# Designing a small binder for ribosomal protein mL53

How does a small protein grip a surface where positive charges sit right beside oily side chains? Charged groups are costly to pull out of water unless they find a partner, while nonpolar groups want a snug cover. That is the problem at this site on the large ribosomal subunit protein mL53 from Penicillium, where arginines lie among leucines, a methionine and a phenylalanine.

The target sequence, which may be one domain of the protein: MISFALENPKTDQFTSRQPPCGPSHHQPQTATMTIPLATITSFRTAYNPFSRASRPCRLFLGMLRTPDTIPTSSPTHIDIQVKQLARTSTESPTMTVGFKGGKELTLDVGKRGLKIGDVIEEVSRVGRALQREASLKN

The starting design, an 86-residue minibinder: MSFKELYAKIAKKYGLEPDENQEKIAEEFFEASKKKLKNPGIALHYAMNNAIPGPPIEFSKEDWKEIMSLSEEELDELDEILEKYA

Predicted structure:
């Protein structure tokens, strides 16, 4: 169950439709279930759409493209660049996640054999560390 | 609504001009995805996003929740379709 904060109280503004209210308000879902989209500013990926090794890139890309992240006027806008490799390409699928503050995380999904859960875990860990640092400064 | 009607609407919406091979792949992927996802429209968007090069197709939070409920085995079954055409 990976949700773009289906339980995330960040805003009900995902809400041009009323989603059902979530059951819990004392803590967000665990790191493995929630991507801190507010900390992400850009995403770049290169992958072969017909390769199984590219599945984490394809899935993660889909997770980042929501009605709240696509408009450039949105406060949660994520700048996304996709390079689709040729069908016959053997190039390893990779991704780079850019965070607020200029930090970047690059994952060689193919060479490391990462699955979507691994990607979510690494991205979430970086994002929450940045959120923690931001809250300490103010 | 048939695959062809749904496919044409989405392709027009995103400005895609897929060729016959891309359409065939999307159809096969759609039929497999439809067996695993409750909403045929979600299944088609998912199939096109995974099988056709082009602009990424957006998903709502509810759509993603359903897609991410698939097991690793179910995802492997779908990706075997893509490998067939690689």
């Amino acid at each position: 169950m990976i949700s773009f904060a289906l339980e995330n109280p960040k805003t009900d503004q995902f809400t041009s439709r009323q989603p059902p209210c979530g059951p819990s308000h004392h803590q967000p879902q665990t790191a493995t279930m929630t991507i801190p989209l507010a900390t992400i500013t850009s995403f770049r990926t290169a992958y072969n759409p017909f390769s199984r090794a590219s599945r984490p890139c394809r899935l993660f890309l889909g997770m980042l493209r929501t009605p709240d992240t696509i408009p450039t006027s949105s406060p949660t806008h994520i700048d996304i660049q996709v390079k689709q490799l040729a069908r016959t390409s053997t190039e390893s699928p990779t991704m780079t996640v850019g965070f607020k503050g200029g930090k970047e995380l690059t994952l060689d999904v193919g060479k490391r054999g990462l699955k979507i859960g691994d990607v979510i875990e690494e991205v979430s860990r970086v994002g929450r560390a940045l959120q923690r640092e931001a809250s300490l400064k103010n | 609504m048939s695959f062809k009607e749904l496919y044409a609407k989405i392709a027009k919406k995103y400005g895609l001009e897929p060729d016959e091979n891309q359409e065939k792949i999307a159809e096969e992927f759609f039929e497999a995805s439809k067996k695993k996802l409750k909403n045929p429209g979600i299944a088609l968007h998912y199939a096109m996003n995974n099988a056709i090069p082009g602009p990424p197709i957006e998903f709502s939070k509810e759509d993603w929740k359903e897609i991410m409920s698939l097991s690793e085995e179910e995802l492997d079954e779908l990706d075997e379709i893509l490998e067939k055409y690689a």

Every structure and binding effect here is computed, and none is measured. Each design makes one change to the working design, the best so far, and is compared with it.

## Along the target's arginine-rich helix

In the binder's helix 4, Trp64 rests on the target's Leu59, Gly62 and Met63 and hydrogen-bonds to the Gly62 backbone. Suppose we put leucine in place of Trp64: is binding predicted to drop?

Yes, it is. The model cannot place this binder with confidence, so its contacts are unknown. Leucine is smaller and has no side-chain NH to donate, so it probably cannot do the indole's job.

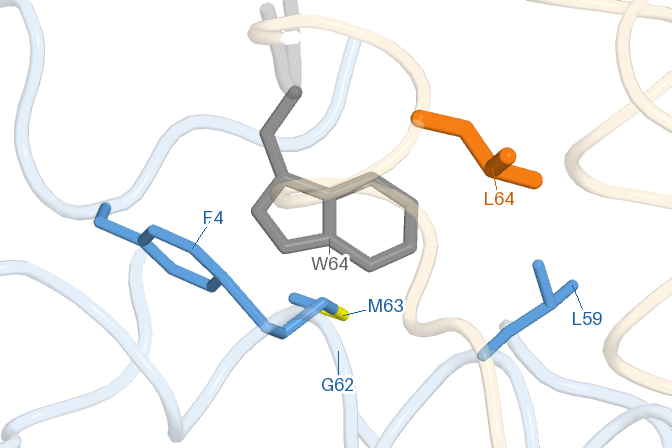
Leucine in place of Trp64, overlaid on the earlier pose near the target's Leu59, Gly62 and Met63, with the old side chain gray, the new one orange and target residues blue. The close-ups each come from a single predicted structure, whose polar contacts are dashed; only those that persist from model to model count as bonds in the text.

The binder's Glu83, in helix 5, lies against the target's Arg52 and forms a salt bridge with it. Were the binder to carry proline in place of Glu83, how would it fare?

Likely worse than the working design, and no reliable pose emerges. Proline removes the charge and also lacks the backbone NH a helix relies on, so either could be responsible.

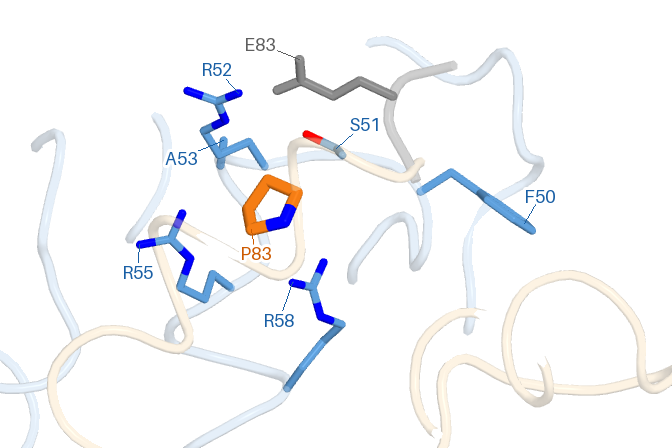
Proline in place of Glu83, overlaid on the earlier pose near the target's Phe50, Arg52 and Arg55.

On the same binder helix, Glu80 only grazes the target's Arg52. How would you describe the effect on binding of tryptophan in place of Glu80?

Negative, most likely. The binder's placement becomes uncertain. Even a loosely engaged acid may help attract an arginine-rich surface, and a bulky neutral ring cannot supply that charge.

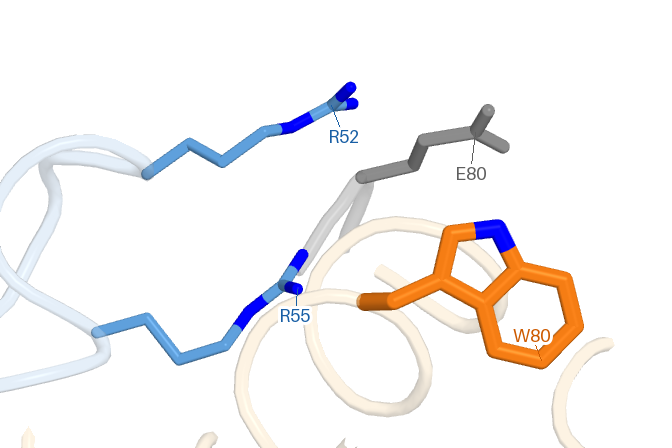
Tryptophan in place of Glu80, overlaid on the earlier pose beside the target's Arg52 and Arg55.

## The nonpolar contacts at Phe50 and Ile116

Ile25, in the binder's helix 2, sits against the target's Phe50. Where does a design with leucine in place of Ile25 land?

Below the working design, by prediction, and without a trustworthy pose. These side chains are isomers that branch at different carbons, which suggests that shape matters here as well as oiliness.

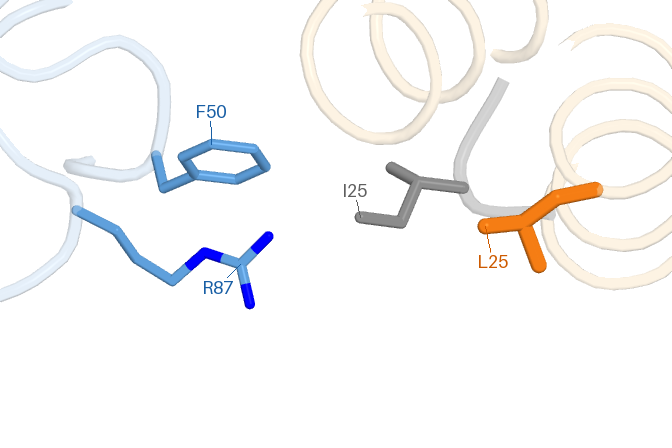
Leucine in place of Ile25, overlaid on the earlier pose near the target's Phe50 and Arg87.

The binder's Met68, in helix 4, leans on the target's Ile116. Is binding lost with phenylalanine in place of Met68?

It is predicted to decline, and the model settles on no clear arrangement. Methionine can bend to fit a space that may not accept a rigid ring.

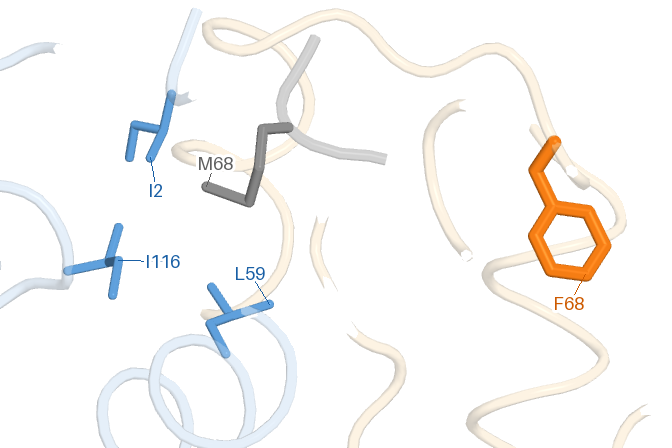
Phenylalanine in place of Met68, overlaid on the earlier pose among the target's Ile2, Leu59 and Ile116.

## Around the target's Arg55

Asp79, in the binder's helix 5, touches the target's Arg52 and forms salt bridges with its Arg55 and Arg58. With glycine in place of Asp79, is binding better, worse or the same?

Worse, the prediction says, with no dependable pose. The likely cost is the carboxylate that sits among these arginines, and glycine may also loosen the helix.

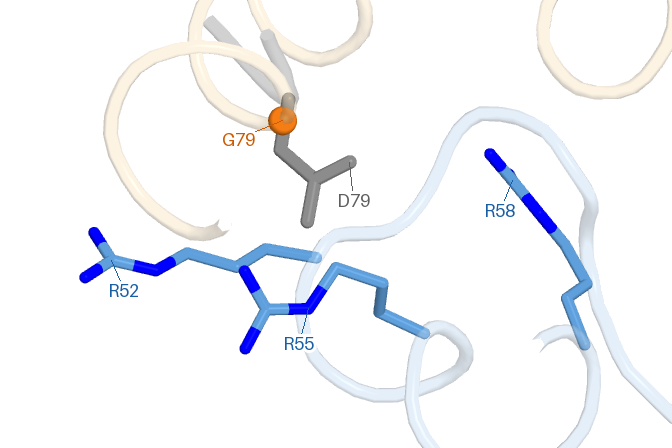
Glycine in place of Asp79, with the target's Arg52, Arg55 and Arg58.

One turn back along the binder's helix, Leu75 lies against the target's Arg55. Assume we introduce phenylalanine in place of Leu75: is binding predicted to fall?

No, it is predicted to rise greatly. The binder shifts, and Phe75 covers the target's Leu59 as well as Arg55, while its backbone hydrogen-bonds to Arg55. The broad ring plausibly suits a spot where an arginine's long side chain meets a nonpolar patch. The working design now carries Phe75.

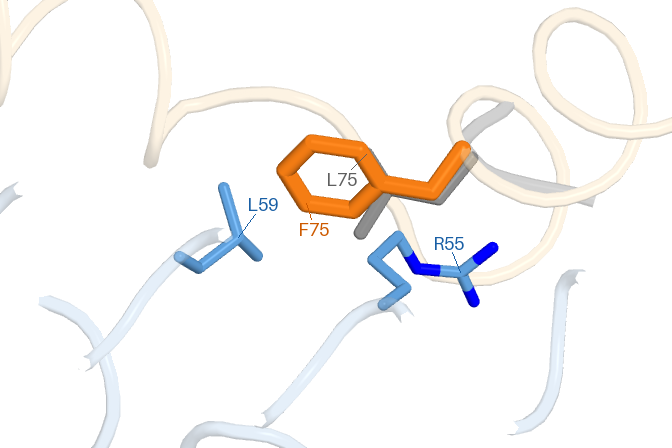
Phenylalanine in place of Leu75 beside the target's Arg55 and Leu59, with the old binder overlaid on the new pose.

## The rim and the arginines

Asn21, in the binder's helix 2, makes no lasting contact with the target. If the binder carried glutamate in place of Asn21, how would it compare?

Likely far better than the working design. Glu21 forms a salt bridge with the target's Arg87, presumably because it brings both reach and negative charge. The pose shifts too, setting the binder's Pro55 against the target's Leu61 and the binder's Lys65 against the target's Gln29. Glu21 joins Phe75 in the working design.

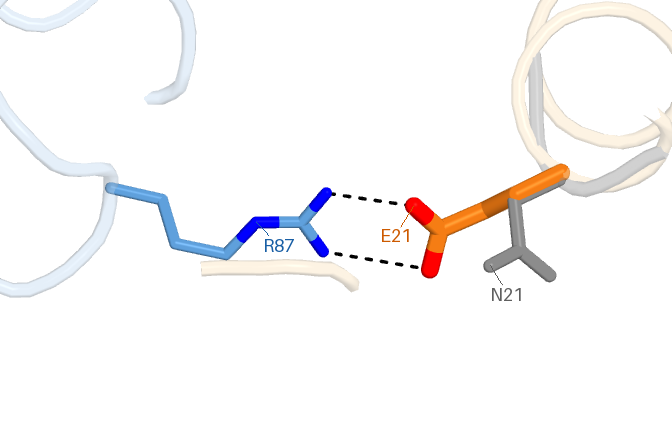
Glutamate in place of Asn21 beside the target's Arg87, with the old binder overlaid on the new pose.

The binder's Asp63, in helix 4, just brushes the target's Ile2. What is the impact on binding of phenylalanine in place of Asp63?

Strongly negative, most likely. The ring finds no steady partner. The binder moves, bringing its Pro56 onto the target's Arg65 and its Phe59 onto the target's Gly62, but its Pro53 leaves the target's Pro49, and its Pro55 and Lys65 lose their partners. Trading an exposed charge for an unpartnered oily group may be the trouble.

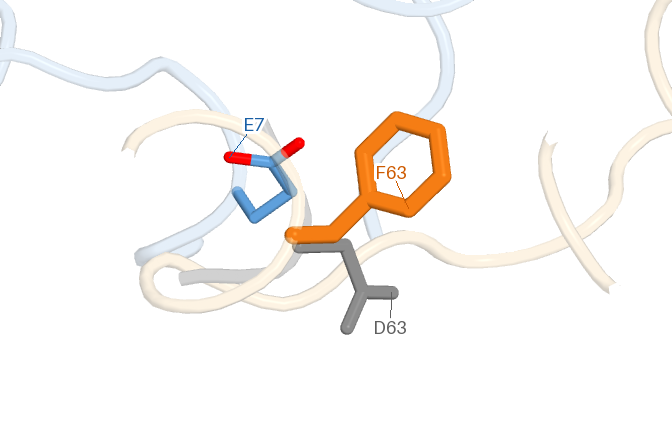
Phenylalanine in place of Asp63 near the target's Glu7, with the old binder overlaid on the new pose.

In the binder's helix 3, Asn50 hydrogen-bonds to the target's Arg58. Where does histidine in place of Asn50 leave the design?

Far below the working design in predicted binding. His50 keeps the hydrogen bond and even packs against Arg58, yet the binder's Pro53, Pro55 and Lys65 lose contacts as the pose shifts. The larger ring may nudge the binder aside, so a local gain need not help the whole interface.

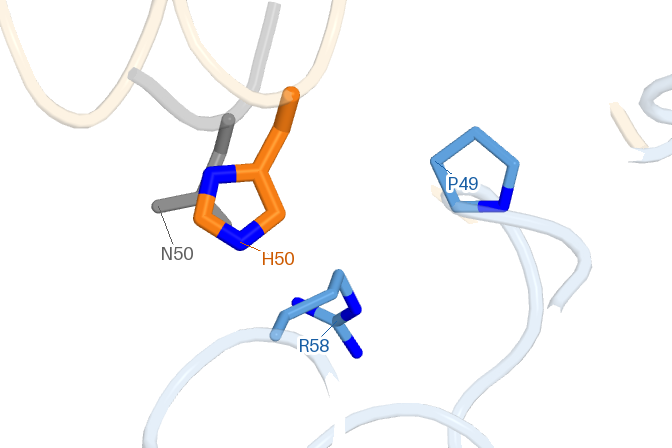
Histidine in place of Asn50, with the target's Pro49 and Arg58.

Return to the binder's Asp79, which touches the target's Arg52 and pairs with its Arg55 and Arg58. Does binding suffer with threonine in place of Asp79?

Yes, it is predicted to decline sharply, and no credible pose is found. Threonine and glycine differ in size and polarity but are both neutral, which points to the charge as what this position needs.

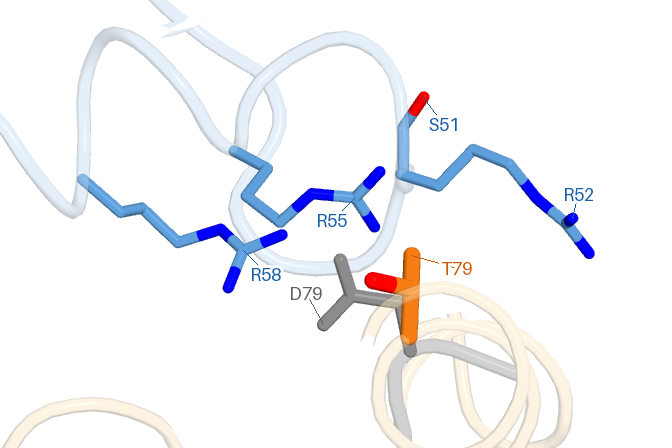
Threonine in place of Asp79, overlaid on the earlier pose near the target's Arg52, Arg55 and Arg58.

The binder's Glu21 is salt-bridged to the target's Arg87. Is a design with alanine in place of Glu21 better, worse or the same?

Much worse, as modelled. Ala21 hardly reaches Arg87. The binder's Gly54 backbone gains a hydrogen bond to the target's Arg65, but the Pro55 and Lys65 contacts that arrived with glutamate disappear. Since asparagine and alanine both trail glutamate, the salt bridge probably helps fix the pose.

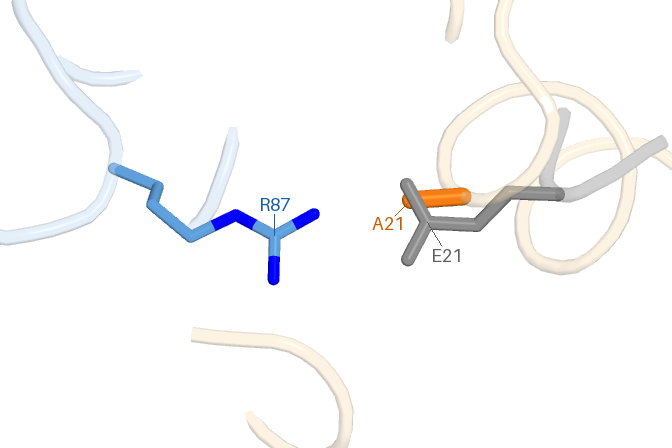
Alanine in place of Glu21, with the target's Arg87.

Consider again the binder's Asp63, in glancing contact with the target's Ile2. Suppose we try tryptophan in place of Asp63: should we expect binding to drop?

Yes, a steep drop is predicted. Trp63 makes no steady contact, and the binder's Pro53, Pro55 and Lys65 again lose contacts in a shifted pose. Neither aromatic finds a surface to cover, and both remove a negative charge that may suit this basic site.

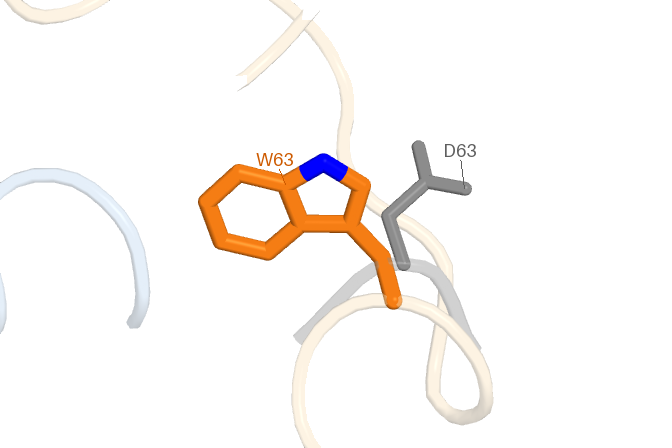
Tryptophan in place of Asp63, with the old binder overlaid on the new pose and no target residue near enough to draw.

## The loops facing the target's Pro49 and Phe50

At the binder's C-terminus, Ala86 lightly touches the target's Phe50 and Arg87. How would the binder fare with serine in place of Ala86?

Likely far worse than the working design. Ser86 packs against Phe50, but the binder shifts and its Pro55 and Lys65 let go. A hydroxyl may be a poor neighbor for that ring, though the contacts hardly explain so large an effect.

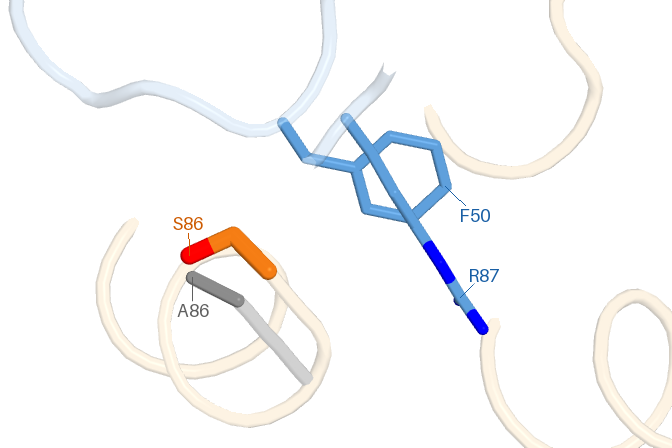
Serine in place of Ala86 near the target's Phe50 and Arg87, with the old binder overlaid on the new pose.

In the loop after the binder's helix 3, Pro53 rests on the target's Pro49 and Gln84. How would you judge the effect of asparagine in place of Pro53?

Very negative, most likely. Asn53 still meets Pro49, and its backbone hydrogen-bonds to Gln84. However, the binder's Met68 comes off the target's Met63, and its Pro55 and Lys65 contacts go as well. Proline's stiffness may hold the loop in a shape the wider interface depends on.

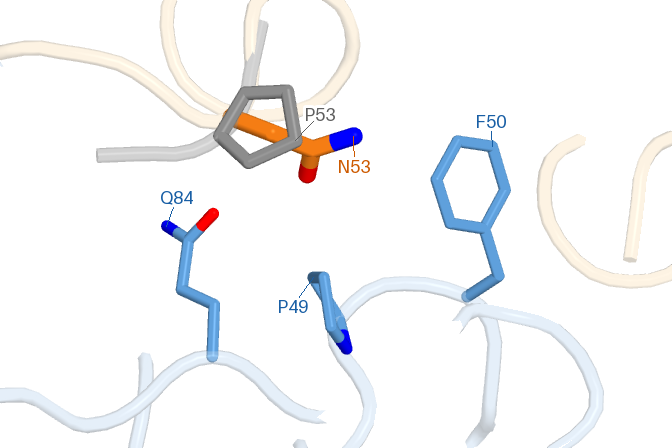
Asparagine in place of Pro53 near the target's Pro49, Phe50 and Gln84, with the old binder overlaid on the new pose.

## Beyond the contact surface

Ile42, in the binder's helix 3, has no steady contact with the target. Where does a design with leucine in place of Ile42 land?

Far below the working design, by prediction. Leu42 makes no steady contact either, yet the pose moves and the binder's Pro55 and Lys65 disengage. Nothing at this position's interface accounts for that, though altered packing within the binder might.

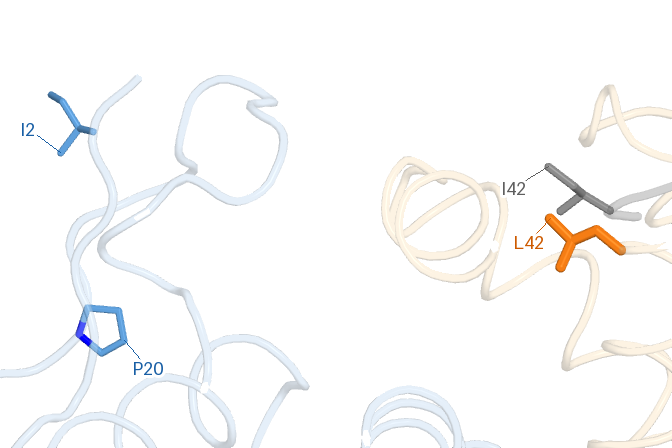
Leucine in place of Ile42, with the target's Ile2 and Pro20.

The binder's Ile10, in helix 1, also lacks a regular partner on the target. Is binding lost with arginine in place of Ile10?

Yes, a large decline is predicted. Arg10 stays clear of the target. In the shifted pose, the binder's Gln22 meets the target's Phe50 and its Pro56 meets the target's Leu61 and Arg65, while its Pro53, Pro55 and Lys65 lose contacts. Putting a charge where an oily side chain was may disturb the binder's own fold.

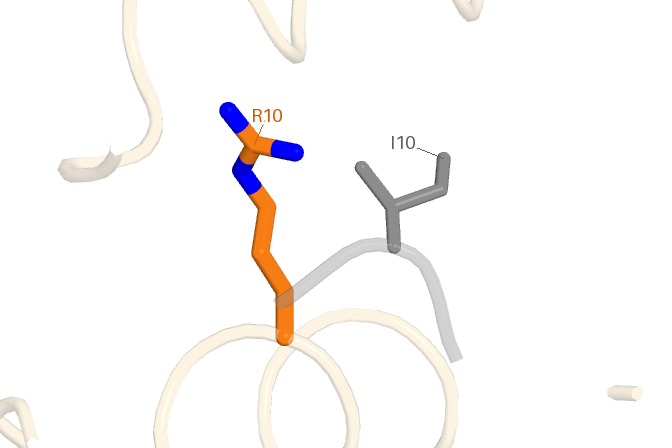
Arginine in place of Ile10, with the old binder overlaid on the new pose and no target residue near enough to draw.

Glu62, in the binder's helix 4, makes no consistent contact with the target. With arginine in place of Glu62, is binding better, worse or the same?

Far worse, according to the prediction. Arg62 finds no partner, and the binder shifts, losing its Pro55 and Lys65 contacts. Reversing the charge could weaken attraction to the arginine-rich site, but no direct contact shows this.

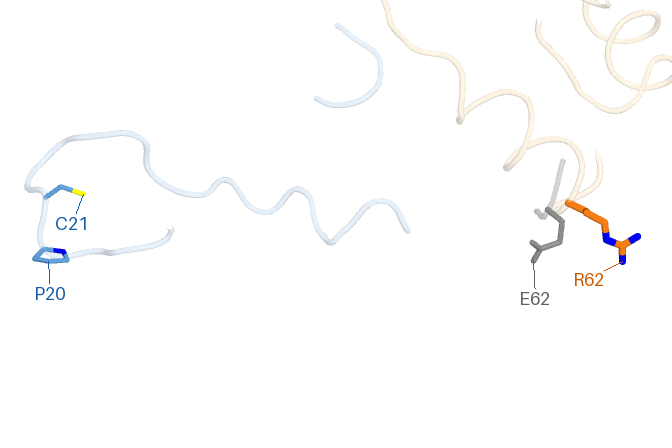
Arginine in place of Glu62, with the target's Pro20 and Cys21.

Gly41, in the binder's helix 3, has no steady hold on the target. Assume we introduce tryptophan in place of Gly41: is binding predicted to drop?

Yes, heavily. Trp41 gains no lasting target contact. The binder's Met68 reaches the target's Leu59 as the pose shifts, but its Pro53, Pro55 and Lys65 lose contacts. So large a side chain may crowd the binder's own helices.

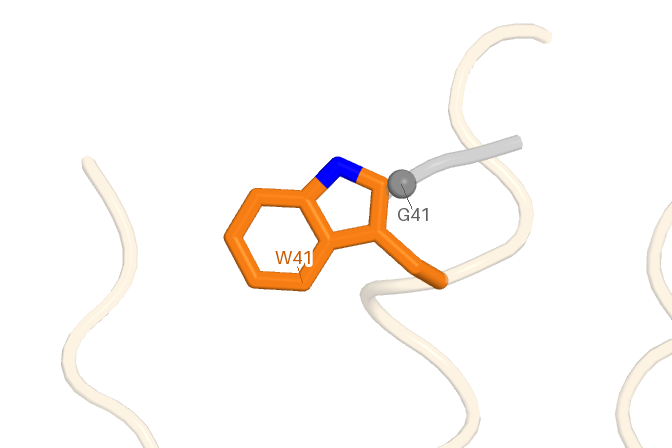
Tryptophan in place of Gly41, with the old binder overlaid on the new pose and no target residue near enough to draw.

## The whole interface

The best design carries phenylalanine in place of Leu75 and glutamate in place of Asn21. It is predicted to bind far better than the starting design, and its interface is modelled with confidence.

Its sequence is: MSFKELYAKIAKKYGLEPDEEQEKIAEEFFEASKKKLKNPGIALHYAMNNAIPGPPIEFSKEDWKEIMSLSEEEFDELDEILEKYA

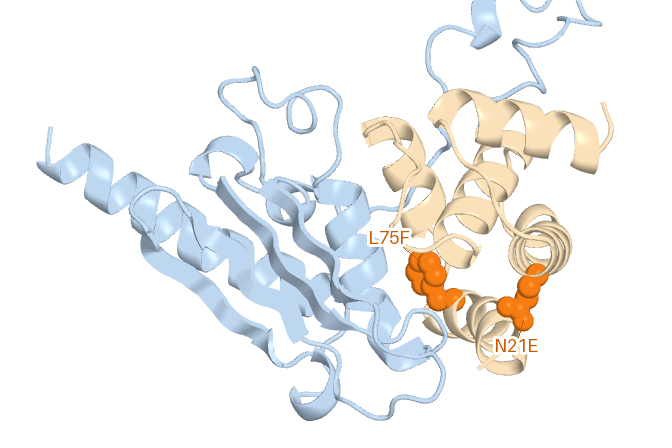
The whole final complex, with the target pale blue, the binder pale orange and the changed side chains, Glu21 and Phe75, as orange spheres.

So what does this target want from a binder? The predictions favor acids facing its arginines. The binder's Glu72, Asp76, Asp79, Glu80 and Glu83 line helix 5 opposite the target's Arg52, Arg55 and Arg58, although Glu72 and Asp76 go untested. The binder's Glu21 reaches the target's Arg87, and its small, neutral Asn50 hydrogen-bonds to the target's Arg58.

They also favor well-fitted nonpolar side chains on the binder: aromatic Phe75 over the target's Arg55 and Leu59, broad Trp64 over its Leu59, Gly62 and Met63, flexible Met68 against its Met63 and Ile116, branched Ile25 on its Phe50, and rigid Pro53 beside its Pro49.

The predictions argue against removing those acids, adding positive charge at binder positions 10 or 62, and placing large rings at 41 or 63, where they have nothing to cover. Even mild changes at 42 and 86 are disfavored. A new contact is best judged together with the whole pose, since local gains here often come with losses elsewhere, especially at the binder's Pro55 and Lys65.